A surface crowded with charges poses a chemical problem for any binder. Charged groups are well solvated in water, so covering them has a cost that new interactions must repay. The site considered here, on a bacterial DUF5615 domain-containing protein, is helical and mixes arginines and acidic residues with a little hydrophobic surface. The binder is a nanobody (VHH) of 114 residues. All structures and binding effects below are in silico predictions, not measurements.

Target sequence: MKLLFDENLSPKLPSRLADIFPNSLHVRDVDMKSTVDPIVWDYAKSNDLIIVSKDSDMHDLSLVFGNPPKVIWIRLGNCSTSQVERLLRRDFEAIDLFYQDKYLSLLALA

Starting nanobody: QVQLVESGGGLVQAEGSLRLSCLVSGDVSNIGFMGWYRQAPGKQREFVARIYSNGEIFYADSVRGRFTISKDNSKKTLYLQMGSLQPEDTAVYYCRLLSGRDYWGQGTQVTVSS

In silico complex, binder last:
Amino acid sequence: MKLLFDENLSPKLPSRLADIFPNSLHVRDVDMKSTVDPIVWDYAKSNDLIIVSKDSDMHDLSLVFGNPPKVIWIRLGNCSTSQVERLLRRDFEAIDLFYQDKYLSLLALA
Amino acid sequence: QVQLVESGGGLVQAEGSLRLSCLVSGDVSNIGFMGWYRQAPGKQREFVARIYSNGEIFYADSVRGRFTISKDNSKKTLYLQMGSLQPEDTAVYYCRLLSGRDYWGQGTQVTVSS
Repeated sequence: MKLLFDENLSPKLPSRLADIFPNSLHVRDVDMKSTVDPIVWDYAKSNDLIIVSKDSDMHDLSLVFGNPPKVIWIRLGNCSTSQVERLLRRDFEAIDLFYQDKYLSLLALA
Repeated sequence: QVQLVESGGGLVQAEGSLRLSCLVSGDVSNIGFMGWYRQAPGKQREFVARIYSNGEIFYADSVRGRFTISKDNSKKTLYLQMGSLQPEDTAVYYCRLLSGRDYWGQGTQVTVSS
């Protein structure tokens, strides 16, 4: 499973989580601005990346852009990079099942 | 060729204790986590406990406070200390290792009688 982290998340997350999500990226790593951009969604679809964002619009954007790509919506509000990392590690089983699921487009984590 | 071999299962009375072991054989690099999972008859395999390479530990809510995961890197062994066992804990317990590849043991049976 590979993740694509939105601009509002730390660009250090791909390296911090490389032990369980190898080959993950931040939008900065691919010279992209934001996951609100349709080009970013096409890139994620083409490269089997799961979009990860705190943006409250993720539910609506997932409906517009479709699955693939899948989306993880982080509902922590103001949170540290360490809190995001811990959440993704805590919920690894839910993420793994979500990735395998044929129909689910969005996973909300809190 | 990585192999995981569970041991320490058996029959125990309710409120009893067991310690499960998982021996890792072969060369493994870049370990993400090791964990314990269980499957009761007629149910899906469920998460029990996980220990990450960074030392963080997570438990299923159903076992929190009763079970303790630990590892001994020198012995290449993962442990699950199970206390206050209940009949609902009856299952086959599996060891898992994620390191870029996903490795599973063959399982060890735990049966808790009332």

Residues are numbered sequentially along each chain, not by an antibody scheme. At the start, the nanobody's F33, Y52 and L98 cover the target's hydrophobic I20 and F92. Its Y37, F47, R50 and R96 surround the target's E93, while Y52, E56 and F58 face a cluster of target arginines, R86, R89 and R90. Every edit is made in the nanobody, and each variant is compared with the reference, the best design up to that point.

## Variant 1: F33K/R50L/E56S

F33K/R50L/E56S is predicted to impair binding severely. In the reference, F33 of CDR1 rests against the target's F92. In CDR2, R50 pairs with target E93 and hydrogen-bonds to the backbone of R89 and R90, and E56 pairs with target R86. The variant cannot be placed reliably. It trades a ring for a charge and gives up salt bridges, but these effects cannot be separated.

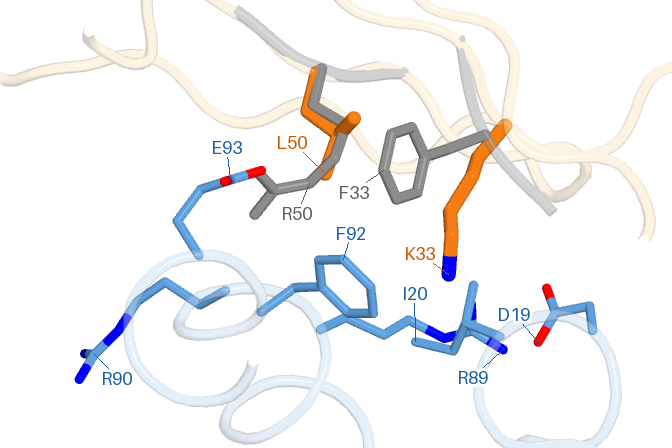
R50L and F33K laid onto the reference pose, with old side chains gray, new ones orange, and target residues, including F92 and E93, blue. Only one of the repeated predictions is pictured each time, with dashes for its possible hydrogen bonds; the description keeps to bonds found in a majority of the models.

## Variant 2: F33L/R50I/L98S

F33L/R50I/L98S is predicted to be highly damaging, and no dependable complex emerges. Isoleucine cannot reproduce the polar bonds of R50. Meanwhile, F33 and the CDR3 residue L98, which together cover the target's I20 and F92, both shrink. Any of these changes could contribute.

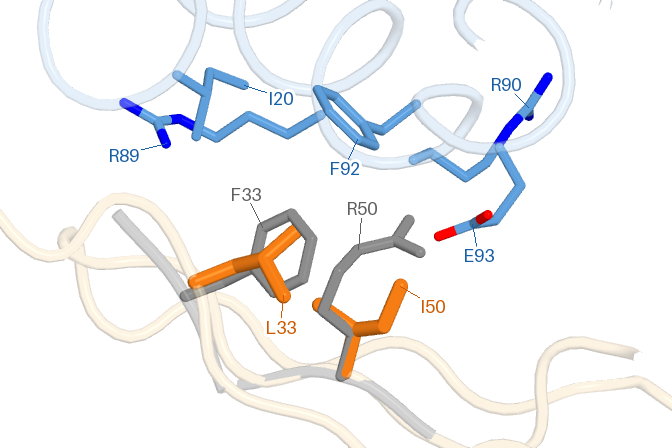
R50I and F33L superposed on the reference pose, near target I20, F92 and E93.

## Variant 3: G32A

G32A is predicted to improve binding. The CDR1 glycine only grazes the target's D19 and I20, whereas alanine sets its methyl group against D19. Filling a small gap, and perhaps steadying the loop, seems to outweigh losses elsewhere: the nanobody's R96 no longer pairs with target D96, and L98 leaves I20. This variant becomes the reference.

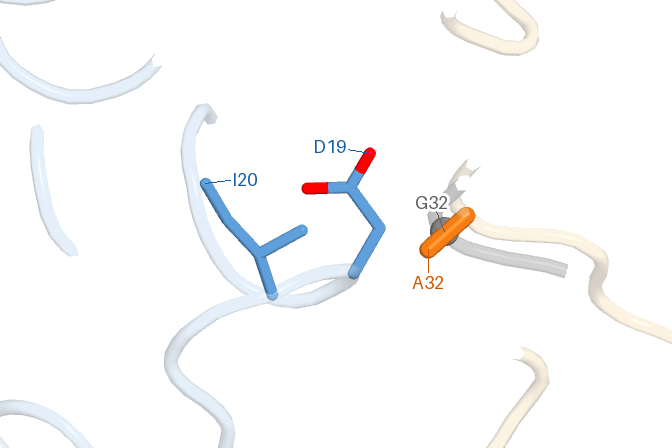
G32A beside target D19 and I20.

## Variant 4: F33Y

For F33Y, the prediction is a large loss of binding. In the current reference, F33 lies against both I20 and F92 of the target; with tyrosine, the pose becomes uncertain. The added hydroxyl may lack room or a hydrogen-bonding partner on this nonpolar patch.

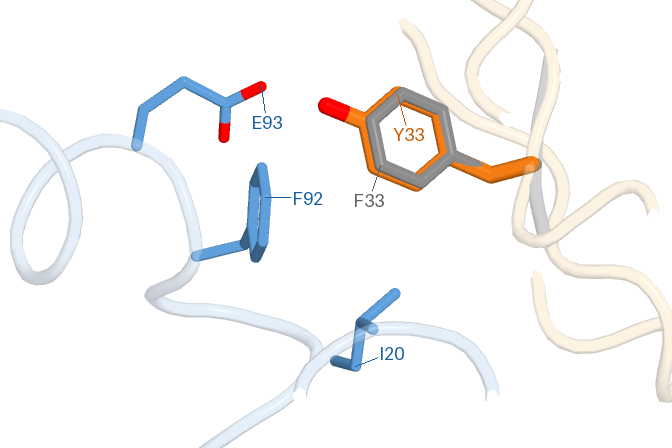
F33Y laid onto the reference pose, with target I20, F92 and E93.

## Variant 5: S53H

S53H is predicted to impair binding strongly. This CDR2 serine hydrogen-bonds to target D19 in the starting design but has no stable contact in the current reference, and the histidine variant has no trustworthy pose. Lost contacts do not explain the result, though a ring might be too bulky here.

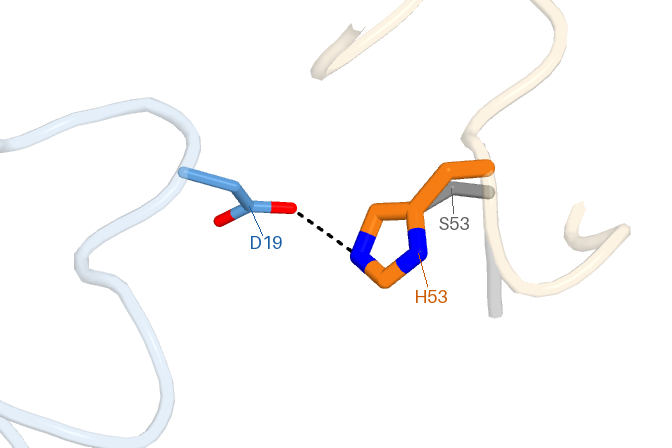
S53H and target D19.

## Variant 6: R50K

R50K is predicted to be highly advantageous. In the reference, arginine pairs with the target's E93 and hydrogen-bonds to the backbone of R89. Lysine keeps these interactions, also bonds to the backbone of R90, and lies against R90 and E93. Its compact ammonium group probably fits among these acceptors better than a broad, flat guanidinium. Although the nanobody's R96 loses its salt bridge to E93, the reference now carries G32A/R50K.

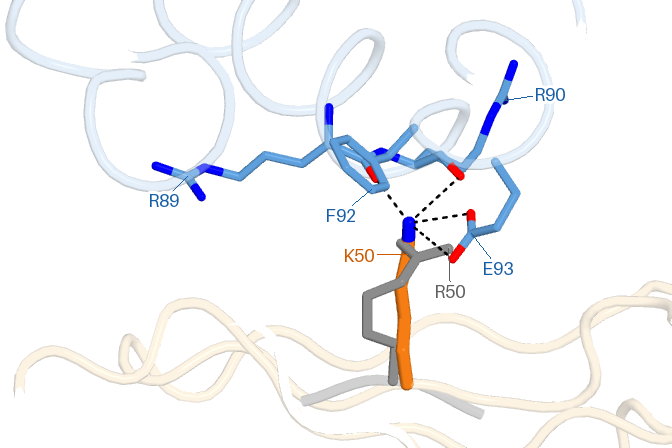
R50K among target R89, R90, F92 and E93.

## Variant 7: Y52D

Y52D is predicted to be very damaging to this reference. The CDR2 tyrosine touches target I20 and R89 and hydrogen-bonds to the R89 backbone. Aspartate could in principle pair with the arginine, yet no reliable pose is found. In this setting, the charge apparently does not make up for the missing ring.

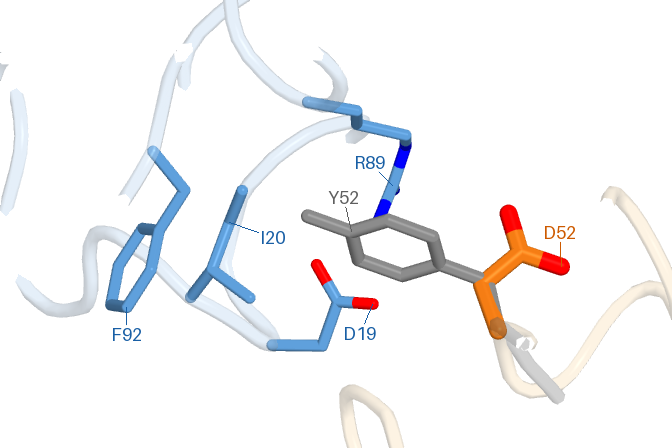
Y52D overlaid on the reference pose, near target I20 and R89.

## Variant 8: E56S/I57V/R96K

Together, E56S/I57V/R96K are predicted to impair binding greatly. The salt bridge from E56 to target R86 dwindles to a faint serine contact. V57 just brushes R86, where I57 has no lasting contact. In CDR3, R96 skims target F92, E93 and D96, and lysine skims only F92. Giving up the hold on R86 is a plausible cause, but it is not isolated.

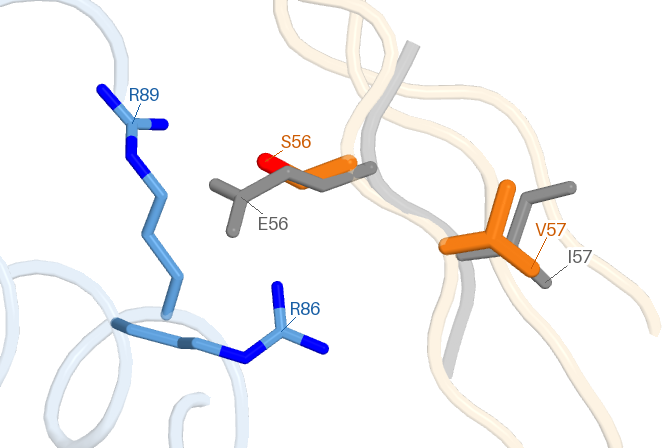
E56S and I57V with target R86 and R89.

## Variant 9: L98R

A steep drop in binding is predicted for L98R. Leucine sits against the target's F92, and with arginine the complex is no longer well defined. Arginine can stack on aromatic rings, but here its length and charge probably suit the space less well than a compact hydrocarbon.

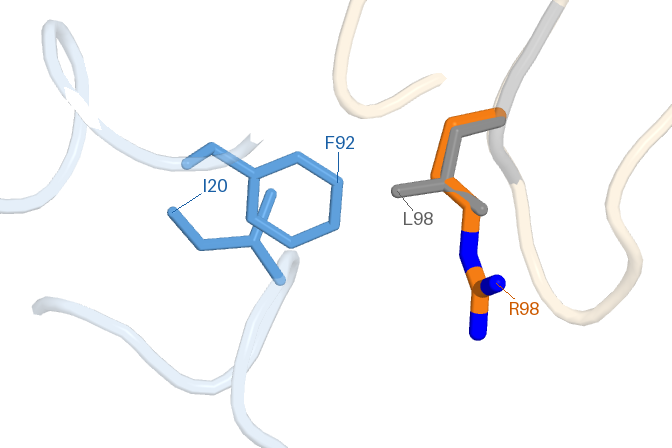
L98R placed on the reference pose, beside target I20 and F92.

## Variant 10: F58M

F58M is predicted to be severely damaging. The CDR2 phenylalanine lies against the target's R86, R89 and R90, whereas the methionine variant finds no convincing pose. Hydrophobicity alone seems insufficient. A rigid aromatic face can support arginine side chains and attract their charge in a way that a flexible thioether cannot match.

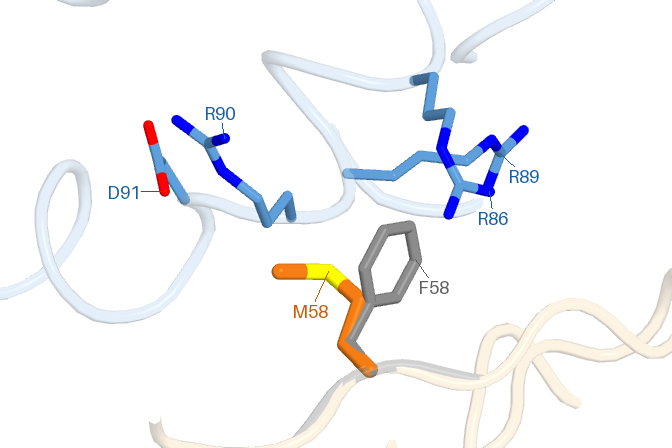
F58M laid onto the reference pose, with target R86, R89, R90 and D91.

## Variant 11: E56K

The charge reversal E56K is predicted to impair binding sharply. It removes the salt bridge to target R86 and leaves the nanobody's placement uncertain. Repulsion between the lysine and the target's arginine cluster is a likely reason.

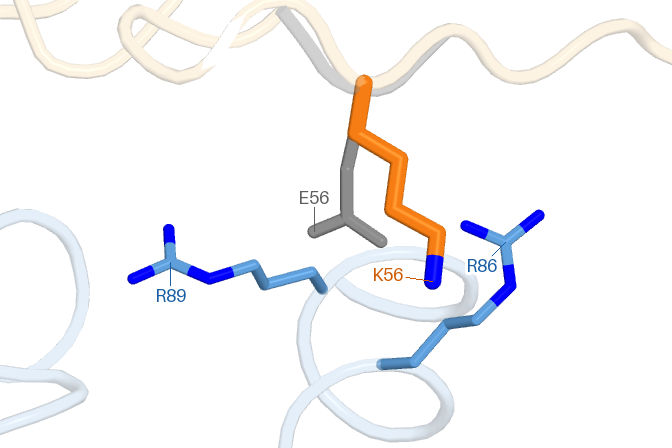
E56K superposed on the reference pose, next to target R86 and R89.

## Variant 12: K50R/Y52D/E56D

With K50R/Y52D/E56D, predicted binding is far poorer, and no secure pose remains. The edits undo the lysine's fit against target R89, R90 and E93, remove the tyrosine from I20 and R89, and shorten the acid that reaches R86. Variants 6 and 7 cast suspicion on the first two edits, while the share of E56D is unknown.

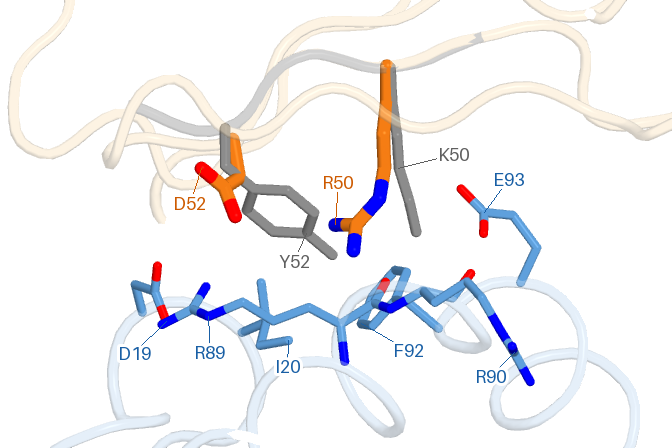
K50R and Y52D overlaid on the reference pose, near target I20, R89, R90 and E93.

## Variant 13: A32P

A32P is predicted to be strongly damaging. Proline touches target D19 just as alanine does, but the nanobody's L98 shifts from target F92 to I20. The local contact does not account for so large an effect. Proline's constrained backbone may reshape CDR1 and disturb the neighboring hydrophobic packing.

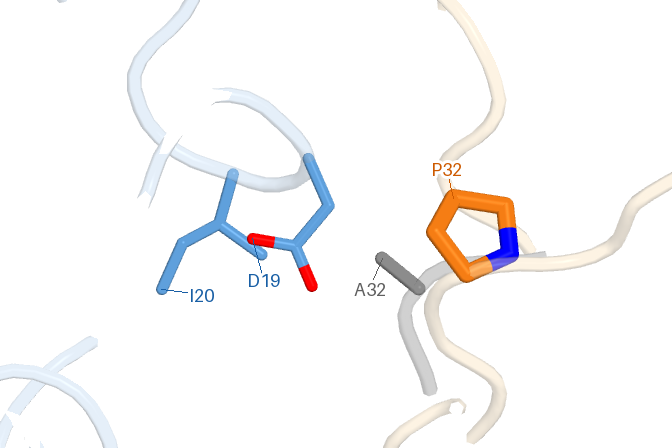
A32P next to target D19 and I20.

## Variant 14: N54K

N54K is predicted to impair binding heavily. This CDR2 asparagine has only a glancing contact with target R89, yet the lysine variant cannot be positioned with confidence. As with E56K, positive charge near the target's arginines may be responsible.

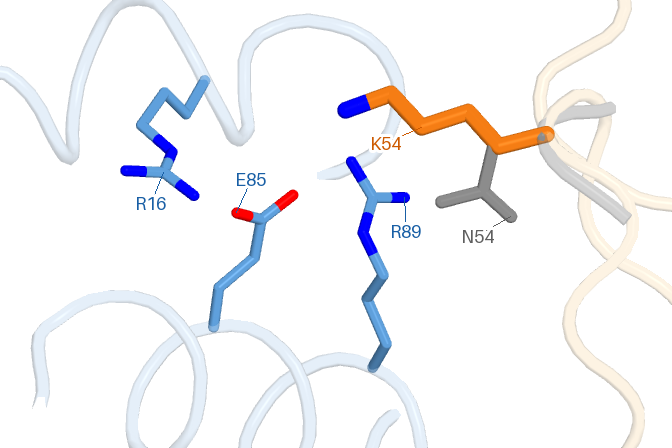
N54K placed on the reference pose, with target R16, E85 and R89.

## Variant 15: F33L

On its own, F33L is predicted to impair binding, though less drastically than F33Y. Leucine keeps the contact with target F92 but loses the one with I20. It appears to have suitable nonpolar chemistry but too little surface to span the patch.

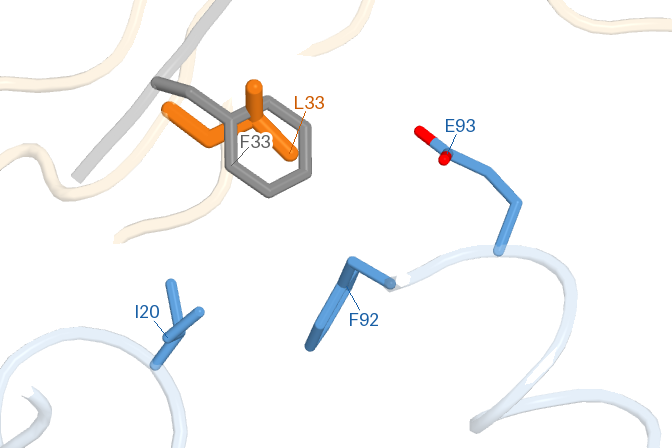
F33L with target I20, F92 and E93.

## Variant 16: K50A

Truncation by K50A is predicted to be extremely damaging, and no credible pose is obtained. Alanine can supply neither the salt bridge to target E93 nor the hydrogen bonds to the R89 and R90 backbone. This suggests that lysine's advantage over arginine comes from well-placed polar bonds and not merely from being smaller.

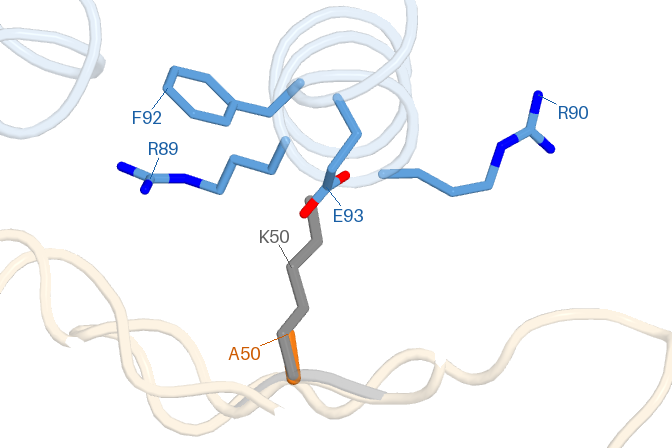
K50A laid onto the reference pose, among target R89, R90, F92 and E93.

## Variant 17: R96L

R96L is predicted to impair binding substantially. The nanobody's R96 makes only marginal contact with target F92, E93 and D96, but with leucine the binder adopts a different pose, in which L96 meets target L63. The arginine may help set the orientation through its charge near the acidic residues, although its direct contacts say little.

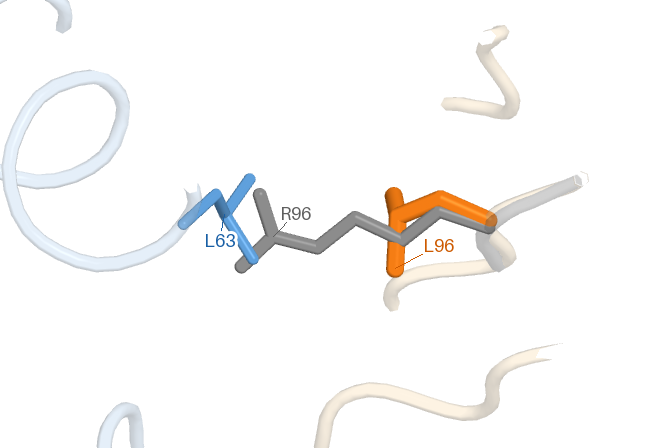
R96L and target L63, with the old binder laid onto the new pose.

## Variant 18: F58D

A major loss of binding is predicted for F58D. The ring's contacts with target R86, R89 and R90 give way to an unresolved pose, even though aspartate complements their charge. Taken with F58M, this suggests that the position needs a broad, flat surface.

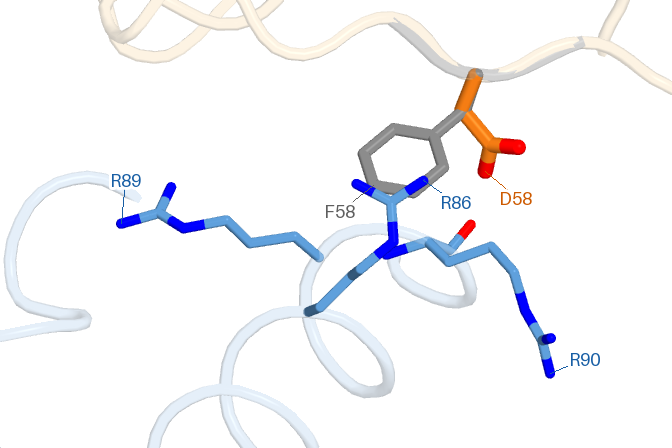
F58D superposed on the reference pose, facing target R86, R89 and R90.

## Variant 19: Y52D/E56W/D102T

Y52D/E56W/D102T is predicted to improve binding. D52 replaces the tyrosine's contacts with a salt bridge to target R89. W56 gives up the salt bridge to R86 and instead lies across target E85, R86 and R89. CDR3 position 102 has no persistent contact before or after. Elsewhere, the nanobody's A32 reaches target I20, and its S53 and N54 hydrogen-bond to D19 and E85, respectively.

Y52D is predicted to be damaging alone, so its effect depends on its companions. One reading is that the acid and the aromatic ring trade places, preserving both kinds of interaction with the arginines. No single edit can be credited, and all three are carried forward.

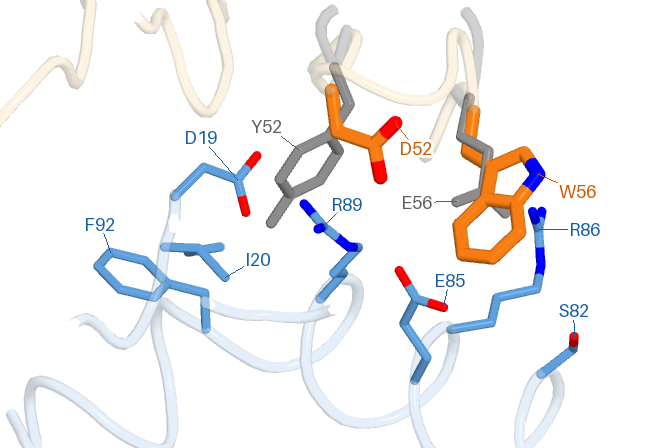
E56W and Y52D with target residues including E85, R86 and R89.

## What the target asks of a binder

The best design overall is variant 19, which carries G32A/R50K/Y52D/E56W/D102T. It is predicted to bind far better than the starting nanobody, with a confidently modelled interface.

Final sequence: QVQLVESGGGLVQAEGSLRLSCLVSGDVSNIAFMGWYRQAPGKQREFVAKIDSNGWIFYADSVRGRFTISKDNSKKTLYLQMGSLQPEDTAVYYCRLLSGRTYWGQGTQVTVSS

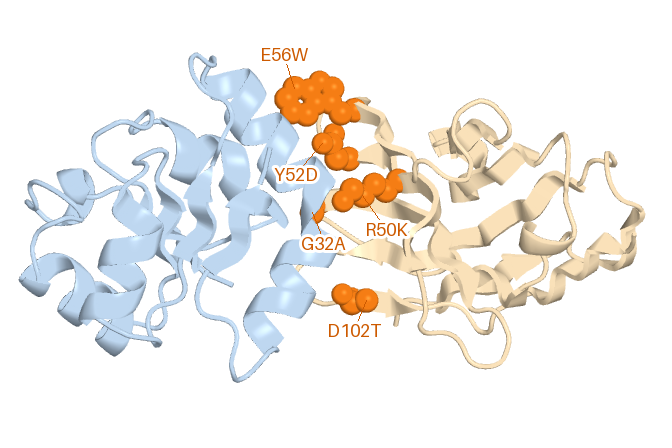
The final complex, with the target pale blue, the nanobody pale orange, and side chains that differ from the start as orange spheres.

Around the target's E93 and the backbone of R89 and R90, the predictions favor lysine at binder position 50, with the framework residues Y37 and F47 also contacting E93. On the I20/F92 patch they favor closely fitted nonpolar side chains: alanine at 32, phenylalanine at 33 and leucine at 98. Against the arginine cluster they favor aromatic surface together with an acid, best supplied by F58, W56 and D52, the last two introduced together. The small polar residues S53 and N54 add hydrogen bonds to target D19 and E85.

The predictions argue against positive charge at binder positions 54, 56 and 98, proline at 32, histidine at 53, tyrosine or leucine at 33, and removing the charge at 50 or the ring at 58. They also favor keeping R96 despite its faint contacts, and replacing Y52 only with accompanying edits such as those of the final design.